Researcher: A binder for this site on the chemotaxis protein CheW from Thiopseudomonas alkaliphila has to cover hydrophobic side chains on strands, loops and a helix while accommodating nearby charges of both signs.

The target sequence is: MANTSTQFSKQPFQQLLELAALCQTHSSYLPAQRDAAHSWSGVGFRLGSHRYVVPFDEVSEVLYELSYTMIPRVKSWIKGVANVRGRLLPIIDLNALLDAPFTTPSKVRRVIVIEHDDIFAGFLVDEVYGMQHFLIASYQEIADTVSTKAQPYIHGAFVNEHTWQVFSLEQLIQSPDFFAVIA

The starting minibinder is: MPTPAEIFEEQLRETLEDFTPENLERARYLIEALRDPGLSRGERFQREIELGALFAPAEKRRARRRRRR

The two are predicted to dock like this:
Amino acid sequence: MANTSTQFSKQPFQQLLELAALCQTHSSYLPAQRDAAHSWSGVGFRLGSHRYVVPFDEVSEVLYELSYTMIPRVKSWIKGVANVRGRLLPIIDLNALLDAPFTTPSKVRRVIVIEHDDIFAGFLVDEVYGMQHFLIASYQEIADTVSTKAQPYIHGAFVNEHTWQVFSLEQLIQSPDFFAVIA
Amino acid sequence: MPTPAEIFEEQLRETLEDFTPENLERARYLIEALRDPGLSRGERFQREIELGALFAPAEKRRARRRRRR
């Protein structure tokens, strides 16, 4: 049966999880490798009181909050632009874009950089926790409460000592609201 | 409702004397490029960002003149 476009937009992440689980169950001759195939990785970050994780392959790099130049007459969630190795990087206030207030001083904040579909953008967040590794078995399809504006980009959660909501930045940059640059 | 290209063109007219010749040439090119209906959404986004960056120095100079008056 054919699925809707919404189902297909979330399927790559679910397909990856299903493939990892399948490799685990079908590797009967190599039990230790079955355990190694149990993990999934992403870059952990925080917005307000909520912890998130972006799939590892979505992230180009993580930067300190850069010196950036404010640009006039743009949406308030566009902080400005920075020059990163000769490329113009828009700095996006992810808290403002998702209606979440910052809870950290500016010097603790970090920028998560993505490059996808001709977009090169940096996302300013409250805190970056670096690479996070999870057991696939700890995955939950339904994530707990997040802001209404963040919900469309949530693809479940991983639970260890914390609850980590899986957040797709690549999906965010495809949102119509993201493309409305002029205020 | 004005298009992005129309908005930037009006902004350019308001700040024309504050542009260097090089930045003016680039701004005019980008405004014309925004009129291309075949532009992808990502290409459009990046061009609008670059246009905004070209206006930042001119808007600072204009703001300084207004504060002094």

How do they meet?

Modeller: Every structure and binding effect here is computed rather than measured. The binder's third helix sets F45 among target P90, I119, F178, F179 and V181, and I49 against target I78 and P90. Its first helix reaches target I182 and R73. Each mutant is compared with the parent sequence, the best design up to that point.

Researcher: What happens with F45W and A53Y in the binder?

Modeller: This mutant is a better predicted binder and becomes the parent sequence. Both positions lie in the third helix. W45 keeps phenylalanine's partners, adds target I92 and A121, and hydrogen-bonds to the backbone of target F178, which phenylalanine's ring cannot do. Where A53 hardly reached the surface, Y53 rests on target T69, V81 and L88. Binder S40 also gains a hydrogen bond to target D118, and binder I49 reaches target V181. The larger rings probably cover the hydrophobic surface more fully, though neither can take sole credit.

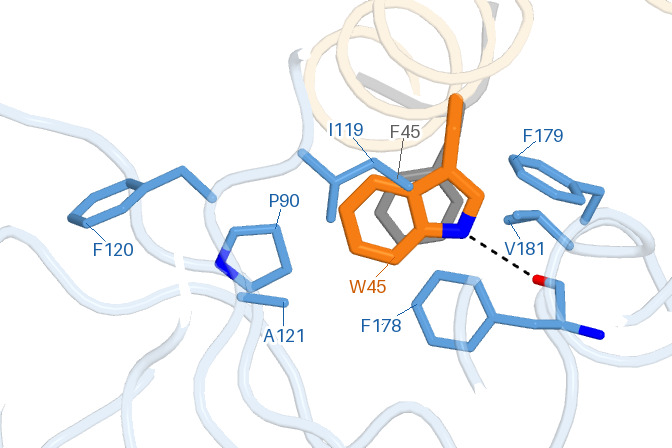
F45W is shown with the old side chain gray, the new one orange, and target residues including P90, I119, A121 and F178 blue. In every panel, a dashed line is a polar contact in that particular model; the text goes by what most predictions agree on, which may be fewer bonds.

Researcher: What about E59K?

Modeller: Predicted binding is about the same, so the parent sequence stays. In the third helix, E59 lay against target P72 and formed a salt bridge with target R73. Lysine finds no lasting partner, and binder Q11 also loses touch with that arginine. The bridge apparently contributes little, perhaps because water competes for both charges.

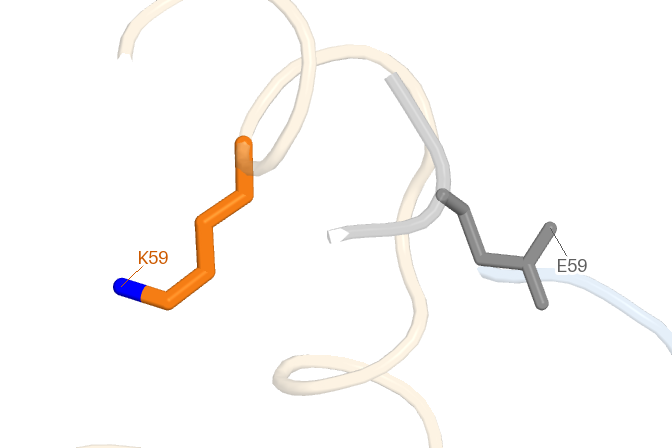
E59K is shown with the old binder laid onto the new pose and no target residue close enough to draw.

Researcher: How do F8V and E14W fare together?

Modeller: They give a poorer predicted binder and are dropped. In the first helix, F8 touched target I182 and E14 paired with target R73; neither replacement holds a contact. Valine may be too short, and tryptophan lacks the complementary charge, but their effects cannot be separated.

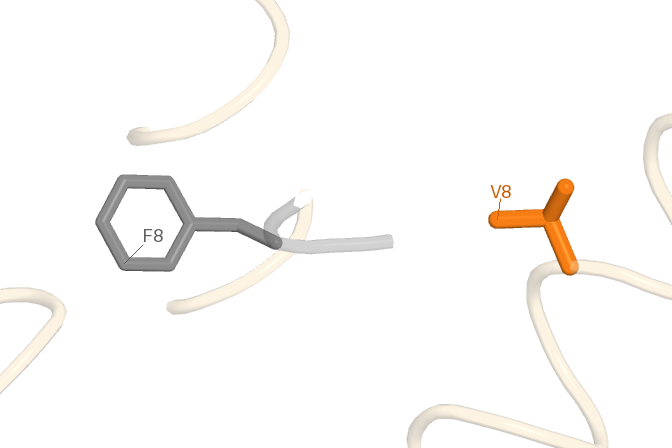
F8V appears with the old binder overlaid on the new pose, without any target residue in drawing range.

Researcher: And E59F?

Modeller: The mutant is a comparable predicted binder and is not kept. Glutamate's contacts with target P72 and R73 disappear, and the ring settles on nothing in their place. As with lysine, this suggests that the interface depends little on binder position 59.

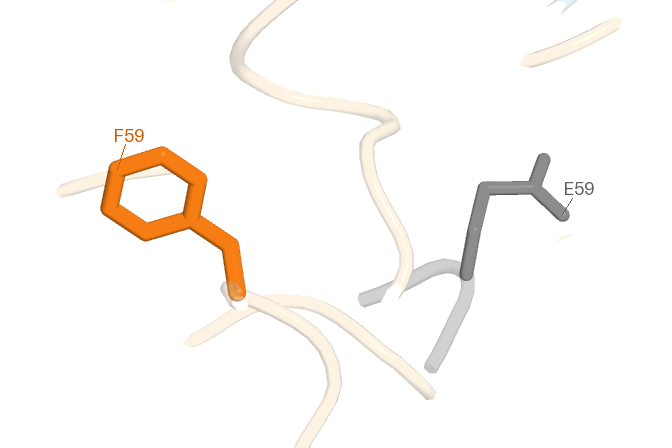
E59F is shown with the old binder superimposed on the new pose and no target residue near enough to include.

Researcher: What do E48N and E50W do?

Modeller: The result is a far poorer predicted binder, and both are discarded. In the third helix, E48 only grazed target V181 and I182, while E50 lay against target L88. The mutant cannot be placed reliably on CheW, so its contacts are unknown. Tryptophan might crowd the interface, but either substitution could be responsible.

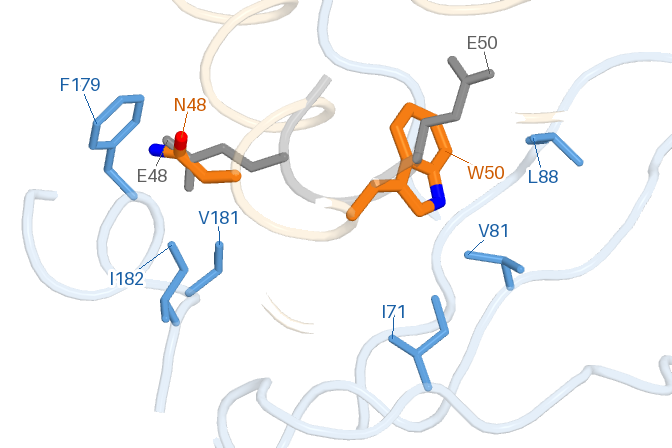
E48N and E50W are shown with target I71, V81, L88, F179, V181 and I182.

Researcher: Suppose F8K is combined with Y53F.

Modeller: That makes a much poorer predicted binder, so the parent sequence stands. K8 loses the contact with target I182, as does binder I7, and binder Q11 leaves target R73. F53 still touches target T69 and V81 but exchanges L88 for I71. A loosened first helix could explain the decline, although the missing tyrosine hydroxyl may also matter.

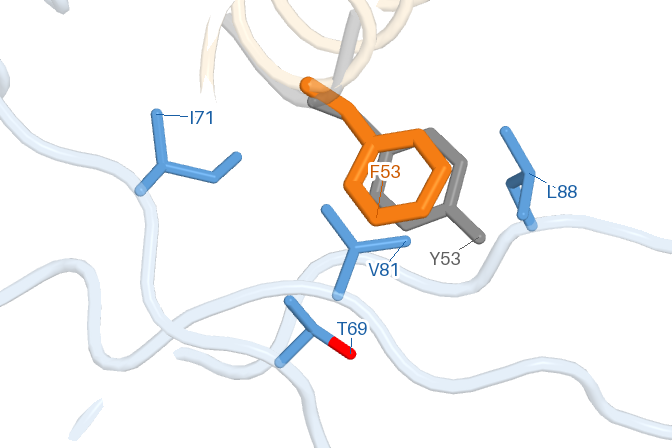
Y53F is shown beside target T69, I71, V81 and L88.

Researcher: How about Q46I with Y53E?

Modeller: This pair also yields a far poorer predicted binder and is set aside. Q46, in the third helix, hydrogen-bonded to the backbone of target F120, while Y53 covered target T69, V81 and L88. No dependable arrangement emerges for the mutant. A carboxylate plausibly suits that largely nonpolar patch badly, though isoleucine's share is unknown.

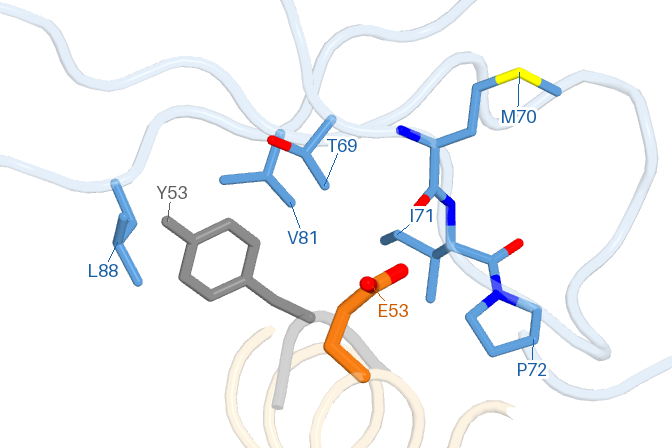
Y53E is laid onto the earlier design's pose, near target residues including T69, V81 and L88.

Researcher: Does P57A change anything?

Modeller: It leaves predicted binding essentially level and is not adopted. Neither proline nor alanine at this third-helix position keeps a target contact. Binder E59 loses its salt bridge to target R73, again with no evident cost.

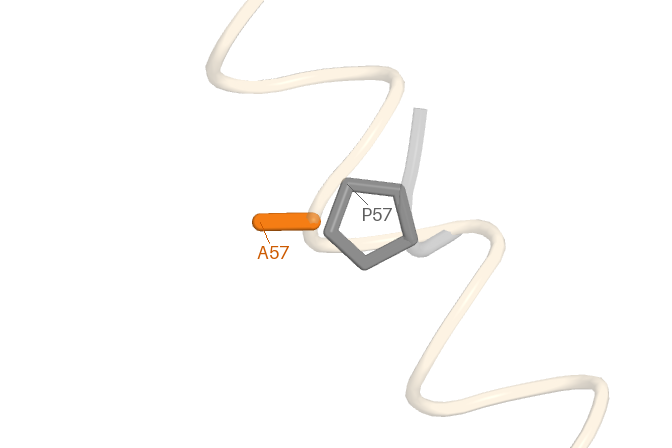
P57A is shown with no target residue close enough to draw.

Researcher: What does Y53I do alone?

Modeller: It produces a far poorer predicted binder, so tyrosine stays. The packing on target T69, V81 and L88 gives way to an uncertain placement of the whole binder. This single substitution shows that hydrophobicity alone is insufficient here. Isoleucine is shorter and branches near the backbone, so it probably cannot reach across the patch as a flat ring does.

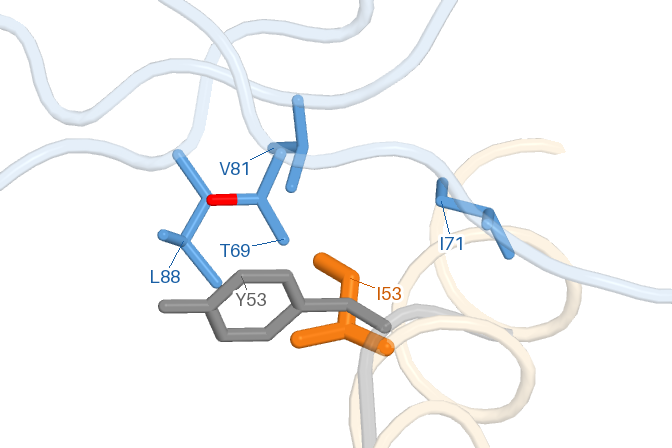
Y53I appears with target T69, I71, V81 and L88.

Researcher: And E14K together with F55N?

Modeller: The mutant is a much poorer predicted binder, and neither substitution is retained. K14 loses glutamate's salt bridge to target R73, and N55, in the third helix, loses phenylalanine's glancing contact with target P72. Binder I7 and Q11 also come away from target I182 and R73, respectively. Repulsion between lysine and arginine may displace the first helix, but F55N could contribute too.

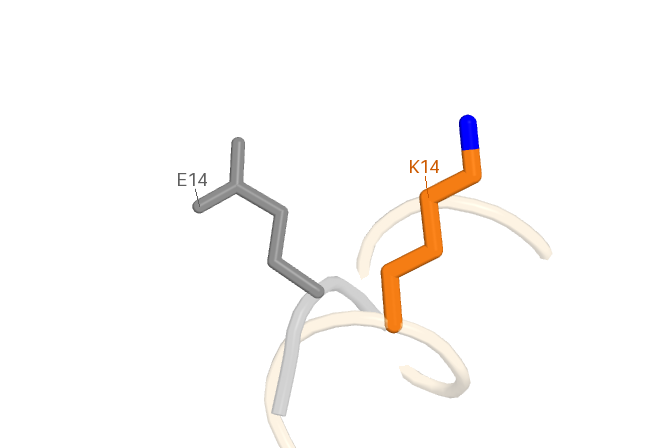
E14K is shown with the old binder laid onto the new pose and no target residue within drawing distance.

Researcher: What comes of F8L?

Modeller: Leucine makes a poorer predicted binder and is not carried forward. It touches target I182 as phenylalanine did, but neighbouring binder I7 no longer does. An aromatic ring may hold this part of the first helix against the target more effectively.

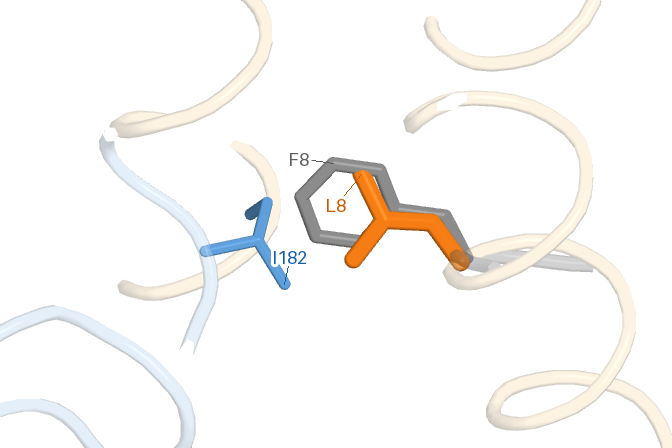
F8L is shown next to target I182.

Researcher: And of F8Y?

Modeller: Tyrosine makes a better predicted binder, which becomes the parent sequence. Y8 keeps the contact with target I182. Elsewhere, binder F55 settles onto target P72, while binder I49 loses target V181. The result fits a preference for an aromatic ring at binder position 8, but the contacts do not explain why the hydroxyl helps.

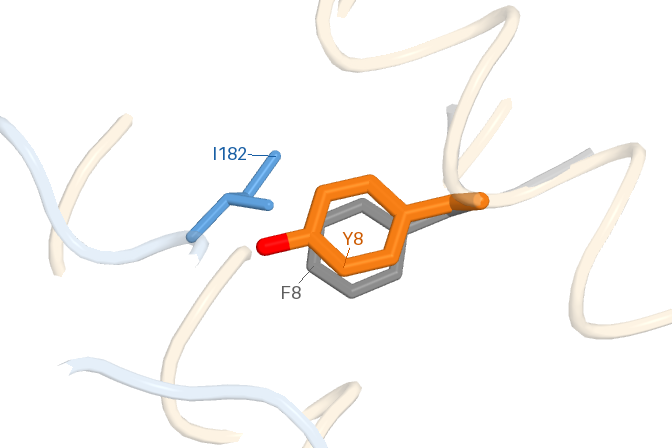
F8Y is shown next to target I182.

Researcher: What about G42L with W45V?

Modeller: Together they give a far poorer predicted binder and are rejected. G42, in the third helix, skimmed target D117, D118, I119 and F179, while W45 sat in the hydrophobic cluster and bonded to the backbone of target F178. The mutant has no trustworthy pose. Valine lacks the indole's bulk and hydrogen-bond donor, and leucine may not fit where glycine did; either could account for the loss.

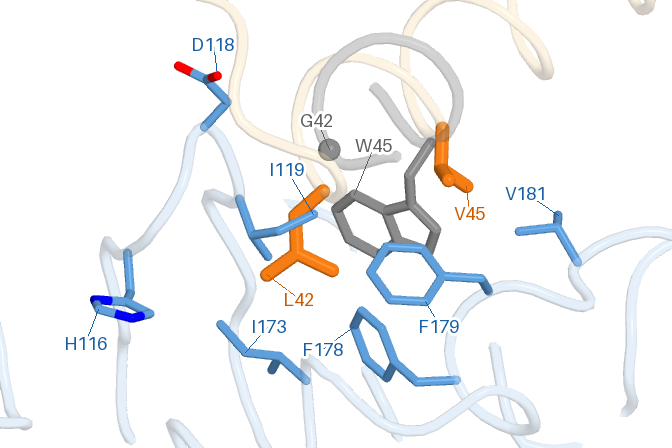
W45V and G42L are laid onto the earlier design's pose, with target residues including D118, I119, F178 and F179.

Researcher: How does E14L with Y53D turn out?

Modeller: It is a far poorer predicted binder, leaving the parent sequence unchanged. Leucine cannot reproduce E14's salt bridge with target R73, and aspartate offers a short, charged side chain where Y53 covered target T69, V81 and L88. The new placement is too uncertain to read contacts from. The outcome fits a need for tyrosine at binder position 53 without isolating it.

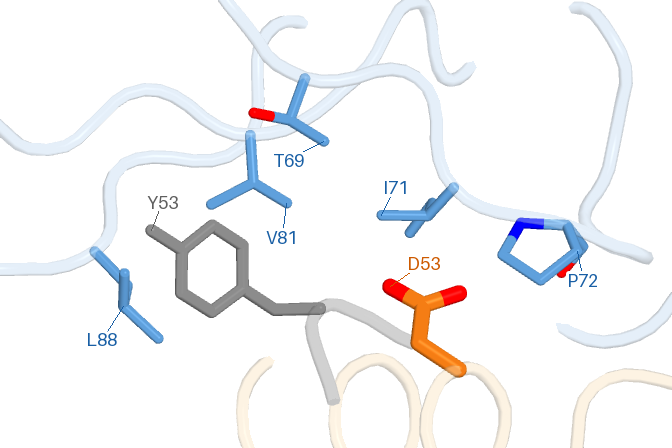
Y53D is overlaid on the earlier design's pose beside target T69, I71, P72, V81 and L88.

Researcher: What follows from E43R and Q46M?

Modeller: This mutant is a better predicted binder, and both third-helix substitutions enter the parent sequence. E43 held a negative charge close to target D118; arginine keeps the contact without that repulsion. Q46 only brushed the surface in the outgoing parent, whereas methionine nestles against target P90, I119 and F120. Binder E48 also gains contact with target V181. Charge relief and added hydrophobic packing are both plausible causes.

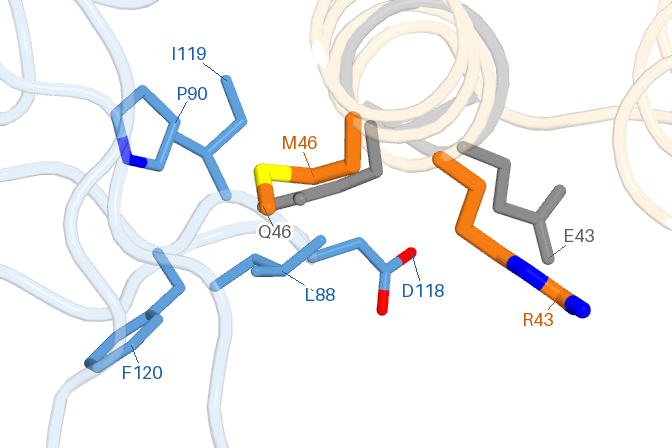
Q46M and E43R are shown with target L88, P90, D118, I119 and F120.

Researcher: What about P2R with R41P?

Modeller: Predicted binding hardly moves, and neither is kept. Binder position 2, in a loop, has no persistent target partner with either residue. P41 touches target F179 as arginine did. Proline is probably tolerated because it sits at the start of the third helix, where its missing backbone NH matters little.

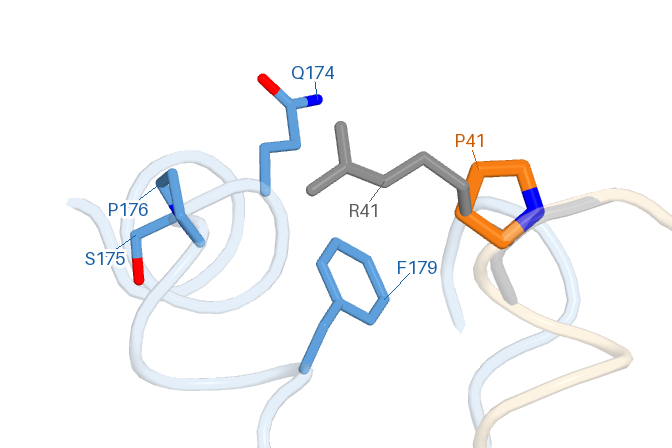
R41P is shown with target Q174, S175, P176 and F179.

Researcher: And R41P paired with R67A?

Modeller: That is an equally good predicted binder, or nearly so, and the parent sequence stays. P41 again preserves the contact with target F179, while binder position 67, at the far end of the third helix, has no stable contact before or after. Neither arginine seems essential.

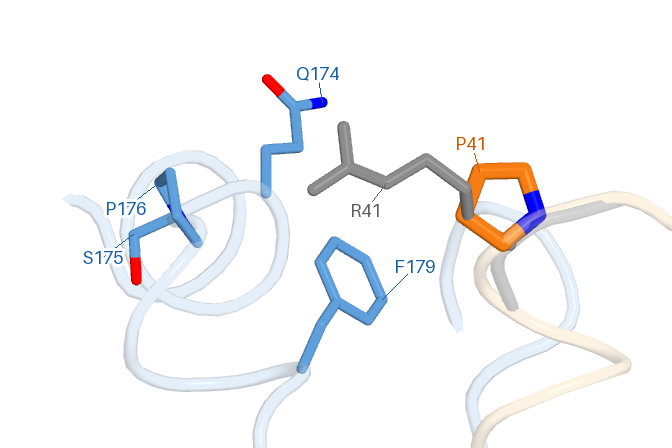
R41P appears beside target Q174, S175, P176 and F179.

Researcher: How do R41E and E59Y fare?

Modeller: They make a poorer predicted binder and are dropped. E41 still touches target F179. Y59 gives up the salt bridge with target R73 and only skims target P72, while binder R62 is no longer near that arginine's like charge. Since other mutants lose this bridge harmlessly, the contacts offer no clear explanation.

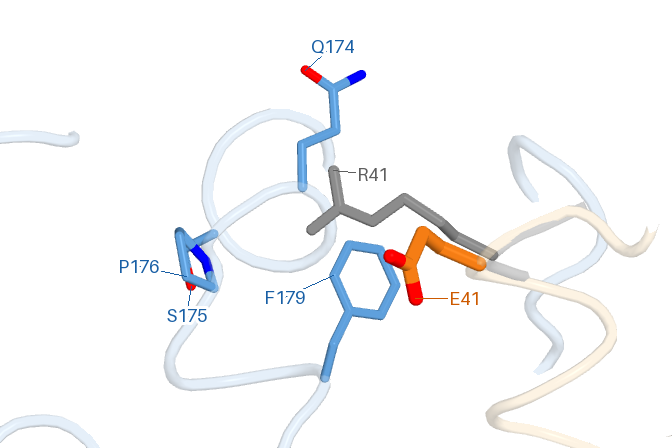
R41E is shown with target Q174, S175, P176 and F179.

Researcher: Which design comes out best overall?

Modeller: The one carrying F8Y, E43R, F45W, Q46M and A53Y. It is a far better predicted binder than the starting design, with a confidently modelled interface.

Its sequence is: MPTPAEIYEEQLRETLEDFTPENLERARYLIEALRDPGLSRGRRWMREIELGYLFAPAEKRRARRRRRR

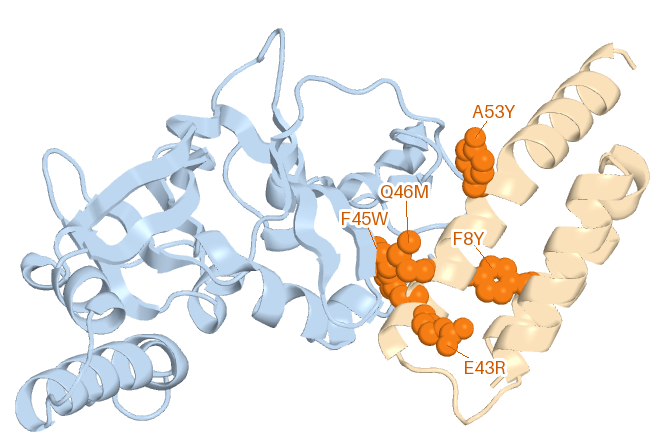
The whole final complex shows the target in pale blue, the binder in pale orange, and side chains that differ from the start as orange spheres.

Researcher: So what does this target want from a binder?

Modeller: The predictions favor a helix bearing large aromatic side chains: W45 in the target's cluster around P90, I119 and F178, donating a hydrogen bond to the backbone, and Y53 across target T69, V81 and L88. They also favor, as a pair, hydrophobic M46 against target F120 and its neighbours and positive R43 beside target D118. On the first helix they prefer an aromatic residue at position 8, tyrosine above phenylalanine, against target I182. Acidic E14 facing target R73 seems worth keeping, although it is only ever replaced alongside another substitution.

They disfavor isoleucine at binder position 53 and leucine at 8. Paired substitutions suggest also avoiding acids at 53, valine or lysine at 8, a small residue at 45, and added bulk at 42 or 50. Binder positions 2, 41, 57, 59 and 67 accept some changes without predicted gain, though R41E with E59Y is a combination to avoid.